# A nanobody against ribosomal protein bS16

How do you grip a surface where greasy side chains sit among charges and amides? Covering hydrocarbon is usually favorable, but a polar group that loses its water needs a new partner. That is the problem at this largely helical site on small ribosomal subunit protein bS16, from the Terrabacteria group.

Here is the target: MAVKLRLTRVGKTKQPQYRIVAADARSPRDGRFIEILGQYNPREEPSLINVDNDKIVKWLSEGAQPSERVAKIIKISGAQEQYEAAKAAGK

And here is our starting nanobody: EVQLLESGGGLVQPGGSLRLSCAASGFSGYFHYASWVRQAPGKGPEWVSGINHDGKYTYYADSVKGRFTISRDNSKNTLYLQMNSLRAEDTAVYYCAREAISGTSLGDYELYRGQGTLVTVSS

Here is the predicted structure of the unmutated complex.
Amino acid sequence: MAVKLRLTRVGKTKQPQYRIVAADARSPRDGRFIEILGQYNPREEPSLINVDNDKIVKWLSEGAQPSERVAKIIKISGAQEQYEAAKAAGK
Amino acid sequence: EVQLLESGGGLVQPGGSLRLSCAASGFSGYFHYASWVRQAPGKGPEWVSGINHDGKYTYYADSVKGRFTISRDNSKNTLYLQMNSLRAEDTAVYYCAREAISGTSLGDYELYRGQGTLVTVSS
Repeated sequence: MAVKLRLTRVGKTKQPQYRIVAADARSPRDGRFIEILGQYNPREEPSLINVDNDKIVKWLSEGAQPSERVAKIIKISGAQEQYEAAKAAGK
Repeated sequence: EVQLLESGGGLVQPGGSLRLSCAASGFSGYFHYASWVRQAPGKGPEWVSGINHDGKYTYYADSVKGRFTISRDNSKNTLYLQMNSLRAEDTAVYYCAREAISGTSLGDYELYRGQGTLVTVSS
């Protein structure tokens, strides 16, 4: 099973708000996901990025591939740095 | 120009304590995730601890859990690392690294890093 880390749009208004999710790569973005990893609200200044770095590091260590936008988000959140550190330590 | 200045390093005996600070200047935006990274002589960089934008979530490498505490004071734009129960293997140059977004776009993100402060733990 291939897992992607991707954004899914949420909310009942026309305001762009997103959840970051782990999902099966074959699933459409229609809300079938494995786990919610956090949220991203681009309309706030600074943009709200509130993610669970521990969960993200776990999925990355299992081979999950982030989308281009999620890759930027996890750099800003520190999850990418934490993943690189765990990898360097042999974990 | 954004500048990060680490301070608080020095020579300390095993079991001792030090408090590191990282002051930021020249930036009018917000710092998001911030971290401490250390580099021992002859070794590669090692991530030590991280903290999210409002300080609600803190993260630690296993080697320092229970001994180090990361904190921040956003009103002073300063990052701290309280280091207790220091061991010889904690000897390293400690760098702060800070993530910043100056706008509302993910492309406006930048990573800043200081010059480092030396911590020597030796009897």

All the structures and binding outcomes we will discuss come from computation, and none has been measured. Numbering is sequential along each chain and follows no antibody scheme. Each round makes one swap in the reference, meaning the best binder so far.

## CDR3 and the helix around target Ile76

We begin in the binder's CDR3 loop with Glu99 to Tyr, and predicted affinity rises. Glutamate only grazes target Lys75 and Ile76, whereas tyrosine rests against both. A broad ring probably suits isoleucine and the hydrocarbon stem of lysine better than a carboxylate does. Tyr99 joins the reference.

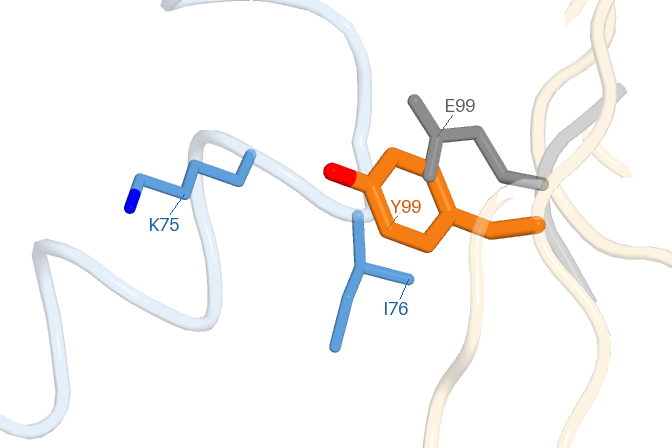
Glu99 to Tyr, with the old side chain gray, the new one orange, and target Lys75 and Ile76 blue. In every panel, a dashed line is a polar contact in that particular model; the discussion ignores those that don't recur across predictions.

## The surface around target Gln82

In CDR1, we swap Tyr33 to Arg. Computed binding goes down sharply. The tyrosine lies over target Ser77 and Gly78 and hydrogen bonds to Glu81 and Gln82. You might expect arginine to welcome that glutamate, but the variant cannot be placed reliably on the target, so its contacts are unknown. We keep tyrosine.

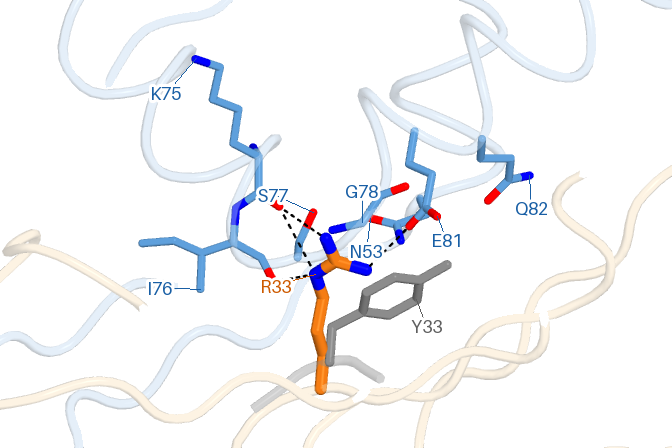
Tyr33 to Arg, with target Ser77, Gly78, Glu81 and Gln82.

For Tyr59 to Asp, in CDR2, the predicted effect is strongly negative. The ring sits against target Asn53, Asp54 and Gln82, while the variant yields no trustworthy arrangement. Lost packing and repulsion from Asp54 are plausible causes. Tyr59 stays.

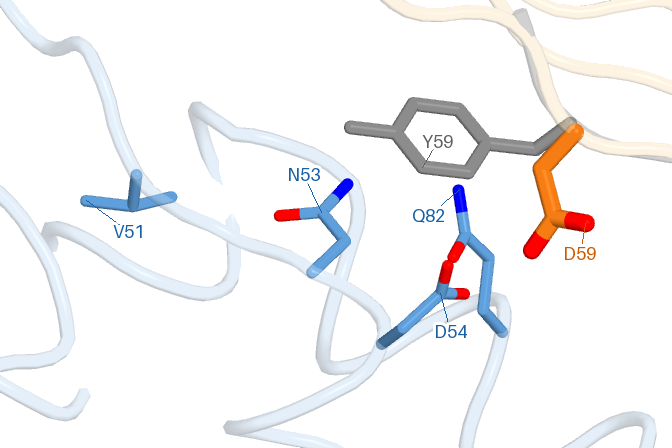
Tyr59 to Asp, overlaid on the reference pose beside target Asn53, Asp54 and Gln82.

## Between target Ser47 and Ile76

Swapping Ile101 to Met in CDR3 leaves predicted affinity essentially unchanged. Isoleucine has no consistent partner here, and methionine merely brushes target Ser47, apparently too lightly to matter. The reference keeps isoleucine.

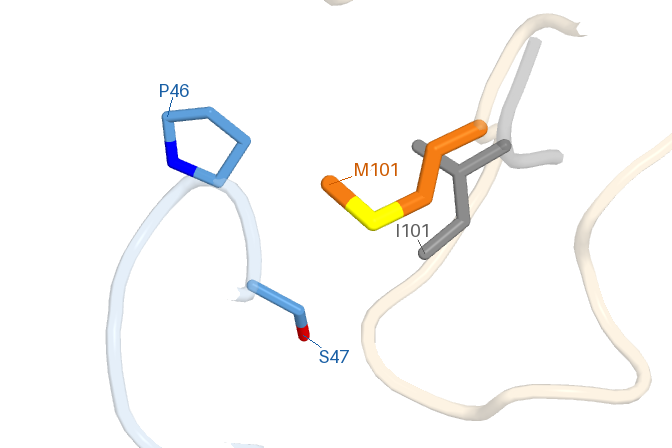
Ile101 to Met near target Pro46 and Ser47.

Now take Tyr33 to Thr: predicted affinity falls. Threonine touches target Ile76 and Ser77 and hydrogen bonds to the Ile76 backbone. But tyrosine's bonds to Glu81 and Gln82 are gone, and binder His32 loses contact with Ile76. One new bond seems poor compensation for the ring's reach, so we leave this swap behind.

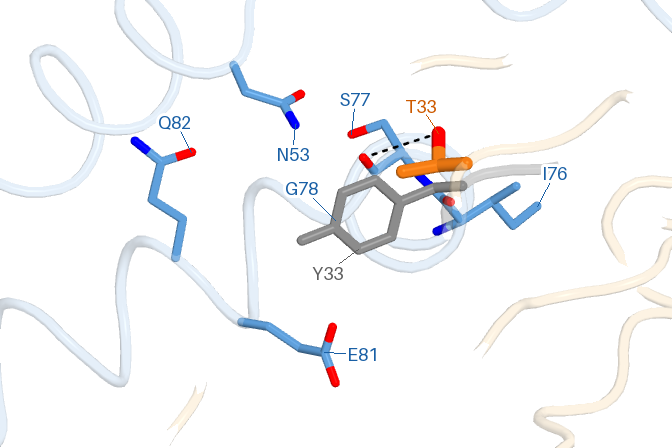
Tyr33 to Thr among target Ile76, Ser77, Glu81 and Gln82.

Next door, we change His32 to Tyr, and computed binding goes up. Both rings lean on target Ile49 and Ile76, but tyrosine adds a hydrogen bond to the backbone of target Ser47. Its extra length probably lets it serve greasy and polar partners at once.

CDR3 adjusts too. Binder Tyr99 trades its packing on target Lys75 and Ile76 for a hydrogen bond to Glu81, while binder Ile101 meets Ile76 and binder Tyr109 meets Lys75. We carry Tyr32 forward.

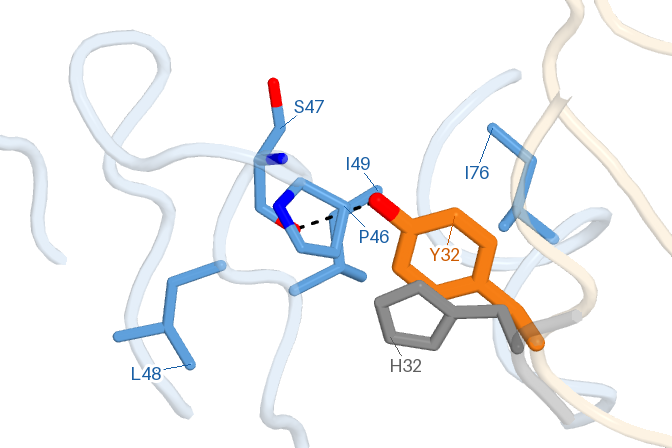
His32 to Tyr beside target Ser47, Ile49 and Ile76.

## The polar flank and the loop at target Pro46

What about Tyr59 to Arg? Predicted affinity falls steeply. Arginine keeps contact with target Gln82 and forms a salt bridge with Asp54, while binder Tyr57 picks up target Asn53 and Asp54. However, position 59 leaves Asn53, and binder Tyr99 loses its bond to target Glu81. Pairing charges costs hydration and apparently cannot replace the ring, so the reference stands.

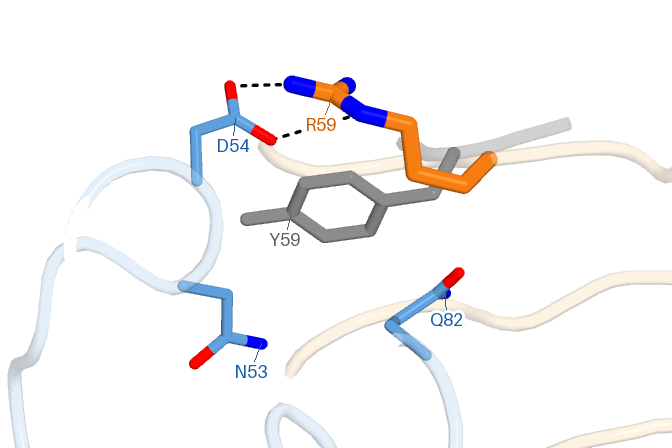
Tyr59 to Arg facing target Asn53, Asp54 and Gln82.

With Thr104 to Asn, in CDR3, the predicted effect is about neutral. Threonine just skims target Ser47, and asparagine finds no lasting contact, so there seems little to lose. We retain threonine.

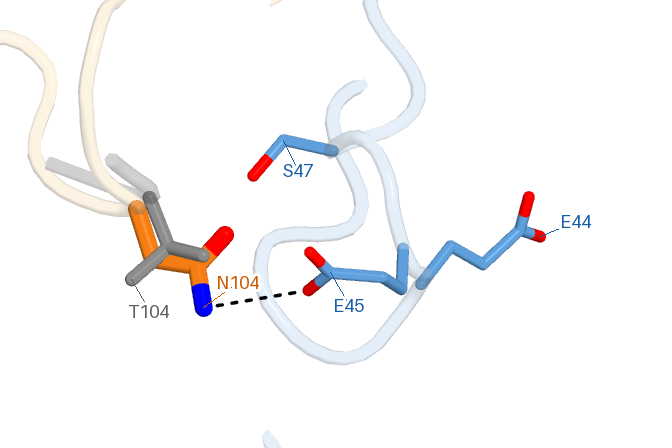
Thr104 to Asn near target Glu44, Glu45 and Ser47.

Changing Tyr30 to Arg in CDR1 sends computed binding far down. Both side chains lie against target Pro46, so the contacts do not explain the loss. Aromatic faces often stack well on proline, but that is only a possible reason. Tyr30 remains.

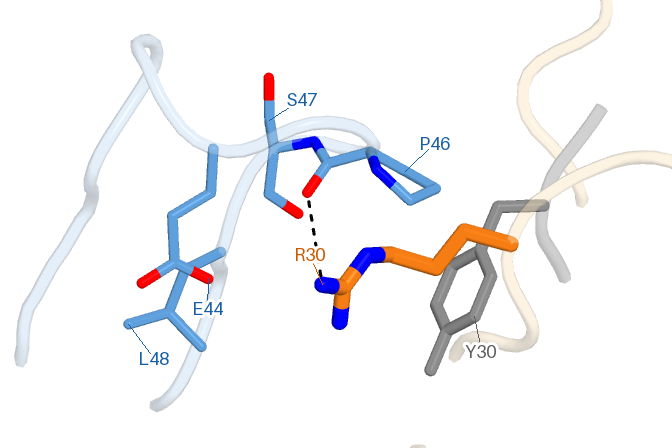
Tyr30 to Arg at the target loop containing Pro46 and Ser47.

## Around target Glu81 and Gln82

This round takes Tyr59 to Thr, and the predicted effect is heavily negative. Threonine still touches target Gln82 but no longer Asn53. Binder Tyr33 loses its bond to Gln82, framework Trp47 loses its packing there, and Tyr99 lets go of target Glu81. The ring may help seat its neighbors, and we keep it.

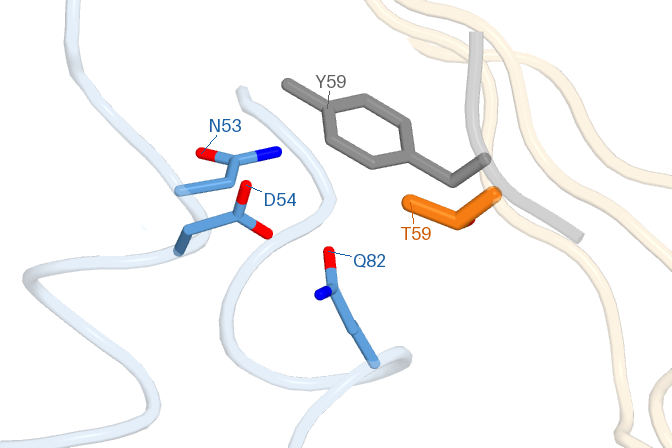
Tyr59 to Thr with target Asn53, Asp54 and Gln82.

When we swap Ser35 to Val in CDR1, predicted affinity falls a long way. Serine's hydroxyl hydrogen bonds to target Glu81, which valine hardly contacts, and binder Tyr33 and Trp47 lose their bonds to that glutamate too. This looks like our opening problem: a covered charge deprived of partners. Serine stays.

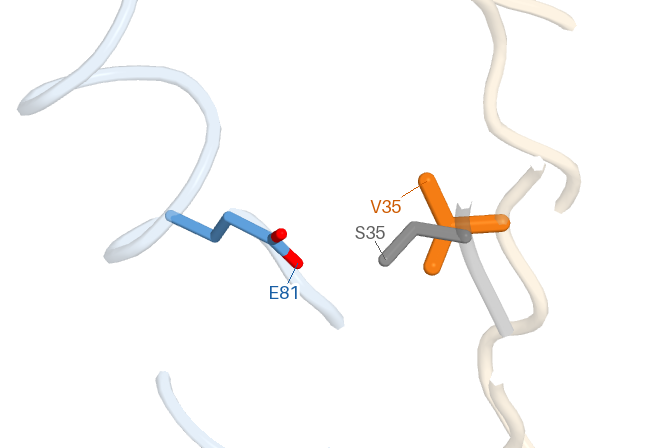
Ser35 to Val beside target Glu81.

## The hydrophobic patch at target Tyr40 and Ile73

In CDR3, Leu106 to Ile leaves computed binding about level. Leucine nestles against target Tyr40, Lys72 and Ile73, and isoleucine adds Arg69 and Ile76. Either greasy shape seems to serve, and touching more residues brings no clear advantage. We continue with leucine.

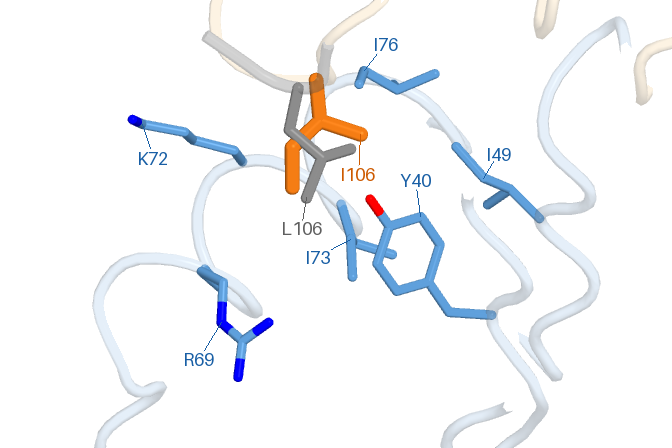
Leu106 to Ile among target Tyr40, Arg69, Lys72, Ile73 and Ile76.

Make it Leu106 to Arg, and the predicted effect is negative. Arginine holds no stable contact with the patch. Binder Tyr99, Ile101 and Tyr109 also lose interactions with target Glu81, Ile76 and Lys75, respectively. A positive charge probably fits poorly on a greasy surface bordered by lysine and arginine. We set it aside.

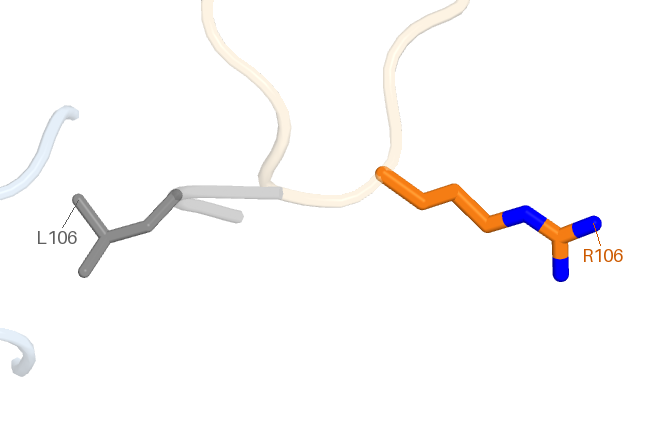
Leu106 to Arg, with the old binder overlaid on the new pose and no target residue near enough to draw.

## The CDR1 and CDR2 face

We revisit Tyr33 to Arg, now with Tyr32 next door. Again, predicted affinity falls sharply. Tyrosine covers target Ser77 and Gly78 and bonds to Glu81 and Gln82, while arginine gives no dependable complex to interpret. The reference is unchanged.

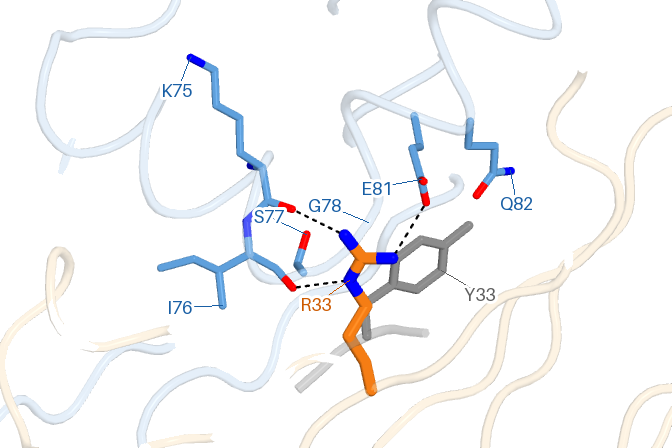
Tyr33 to Arg, shown with target Ser77, Gly78, Glu81 and Gln82.

With Tyr32 to Asn, computed binding goes down by a wide margin. Asparagine retains target Ile76 but loses Ile49 and the Ser47 backbone bond, probably for lack of reach. Binder Tyr99 moves from target Glu81 back to Lys75 and Ile76, and binder Leu106 gains target Arg69, without making up the loss. We keep Tyr32.

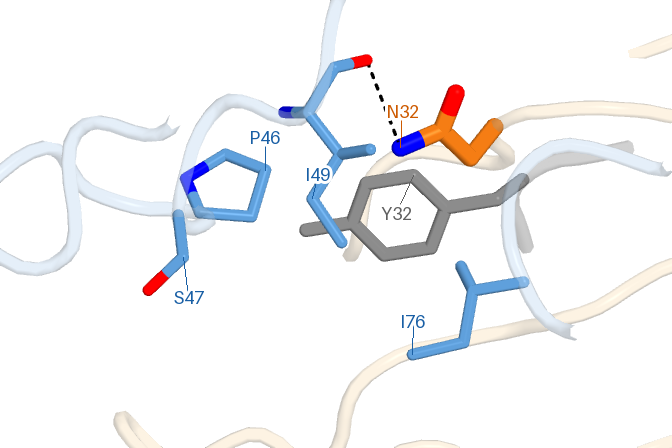
Tyr32 to Asn near target Ser47, Ile49 and Ile76.

Next comes Tyr59 to Val, whose predicted effect is strongly negative. Like threonine, valine reaches target Gln82 alone, and binder Tyr33 loses its bond and Trp47 its packing there. Binder Tyr57 gains contacts with target Asn53 and Gln82, yet a small hydrophobe still seems no substitute for the ring. Tyr59 holds its place.

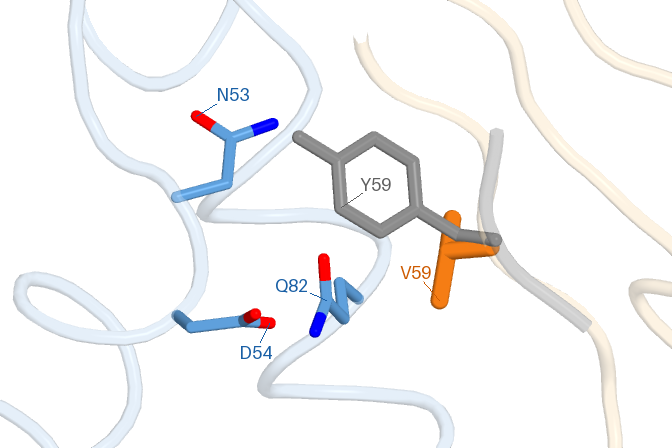
Tyr59 to Val beside target Asn53, Asp54 and Gln82.

Try Tyr32 to Leu, and predicted affinity falls greatly. Leucine keeps target Ile76, misses Ile49 and has no hydroxyl for Ser47. Binder Tyr99 again exchanges target Glu81 for Lys75 and Ile76, while binder Tyr33 loses its Gln82 bond and Ile101 leaves Ile76. Greasiness alone appears insufficient, and we drop the swap.

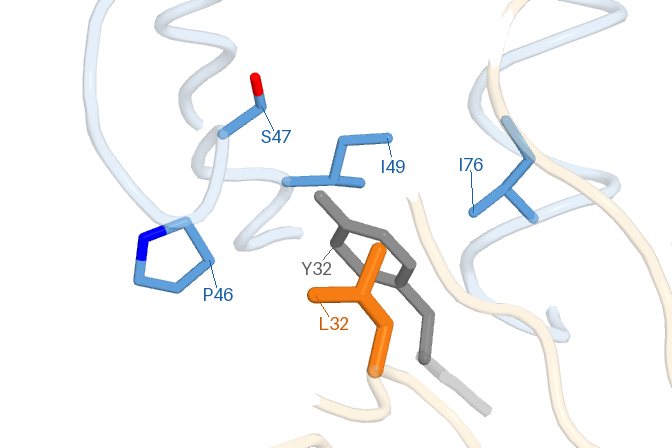
Tyr32 to Leu with target Ser47, Ile49 and Ile76.

For Tyr32 to Arg, computed binding goes down, though less than with asparagine or leucine. Arginine gives up tyrosine's contacts for a hydrogen bond to target Asn50, and the binder shifts. Its Tyr30 moves from target Pro46 to Asn50. Its Tyr33 loses target Ser77 and the Glu81 bond, resting against Glu81 and Ala85 instead. This new seating may cushion the loss, but we stay with tyrosine.

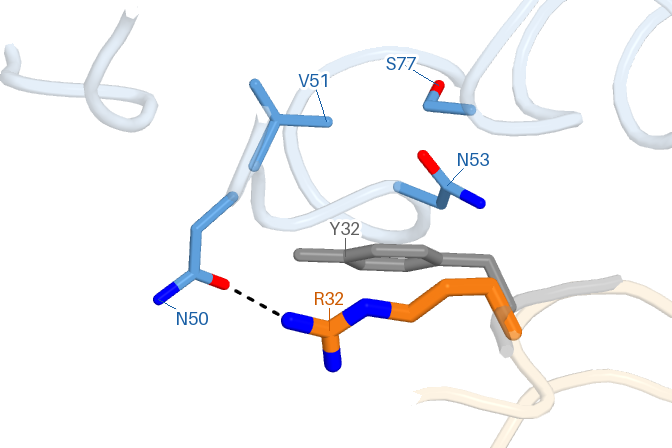
Tyr32 to Arg, with the old binder overlaid on the new pose near target Asn50, Val51 and Asn53.

In CDR2, we swap Lys56 to Ser, and predicted affinity rises. Lysine has no regular partner, and serine only grazes target Asn50. Nearby, binder Tyr57 now meets target Asp52 and binder Tyr59 bonds to the backbone of target Asn53, although binder Trp47 loses its bond to Glu81. The benefit may be indirect, with a smaller, neutral residue letting its neighbors settle. Ser56 enters the reference.

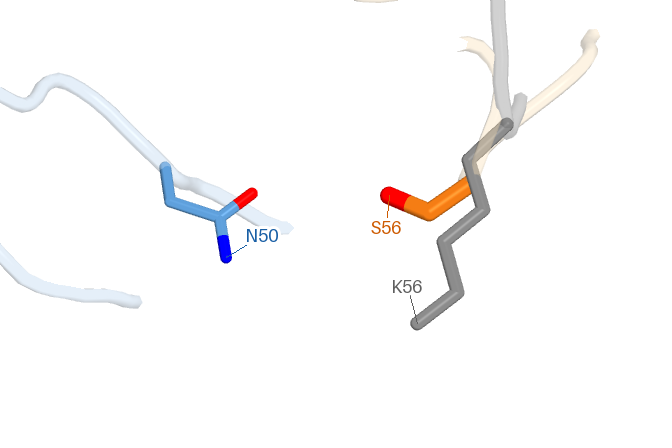
Lys56 to Ser near target Asn50.

## The whole interface

The best design combines Glu99 to Tyr, His32 to Tyr and Lys56 to Ser. Its predicted affinity is far above the start's, and its interface is modelled with confidence.

Here is its sequence: EVQLLESGGGLVQPGGSLRLSCAASGFSGYFYYASWVRQAPGKGPEWVSGINHDGSYTYYADSVKGRFTISRDNSKNTLYLQMNSLRAEDTAVYYCARYAISGTSLGDYELYRGQGTLVTVSS

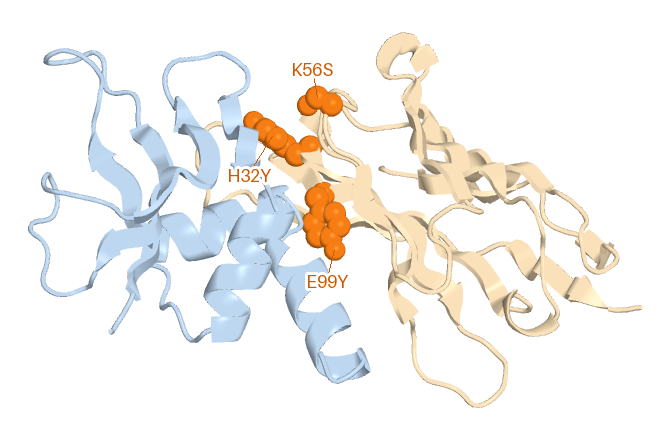
The final complex, with the target pale blue, the binder pale orange, and binder Tyr32, Ser56 and Tyr99 as orange spheres.

So what does this target want? The predictions favor tyrosines that combine packing with hydrogen bonding: binder Tyr32 at target Ser47, Ile49 and Ile76, binder Tyr33 and Tyr99 around Glu81, and binder Tyr59 across Asn53 and Gln82. They also favor Tyr30 against target Pro46, a small hydroxyl at binder position 35 for target Glu81, and leucine or isoleucine at 106 for the greasy patch. Serine is preferred to lysine at 56, while 101 and 104 tolerate the swaps tried.

For predicted affinity, avoid shrinking the rings at binder positions 32, 33 and 59, taking polar partners from target Glu81, or placing arginine at 30, 32, 33, 59 or 106, even where an opposite charge lies nearby.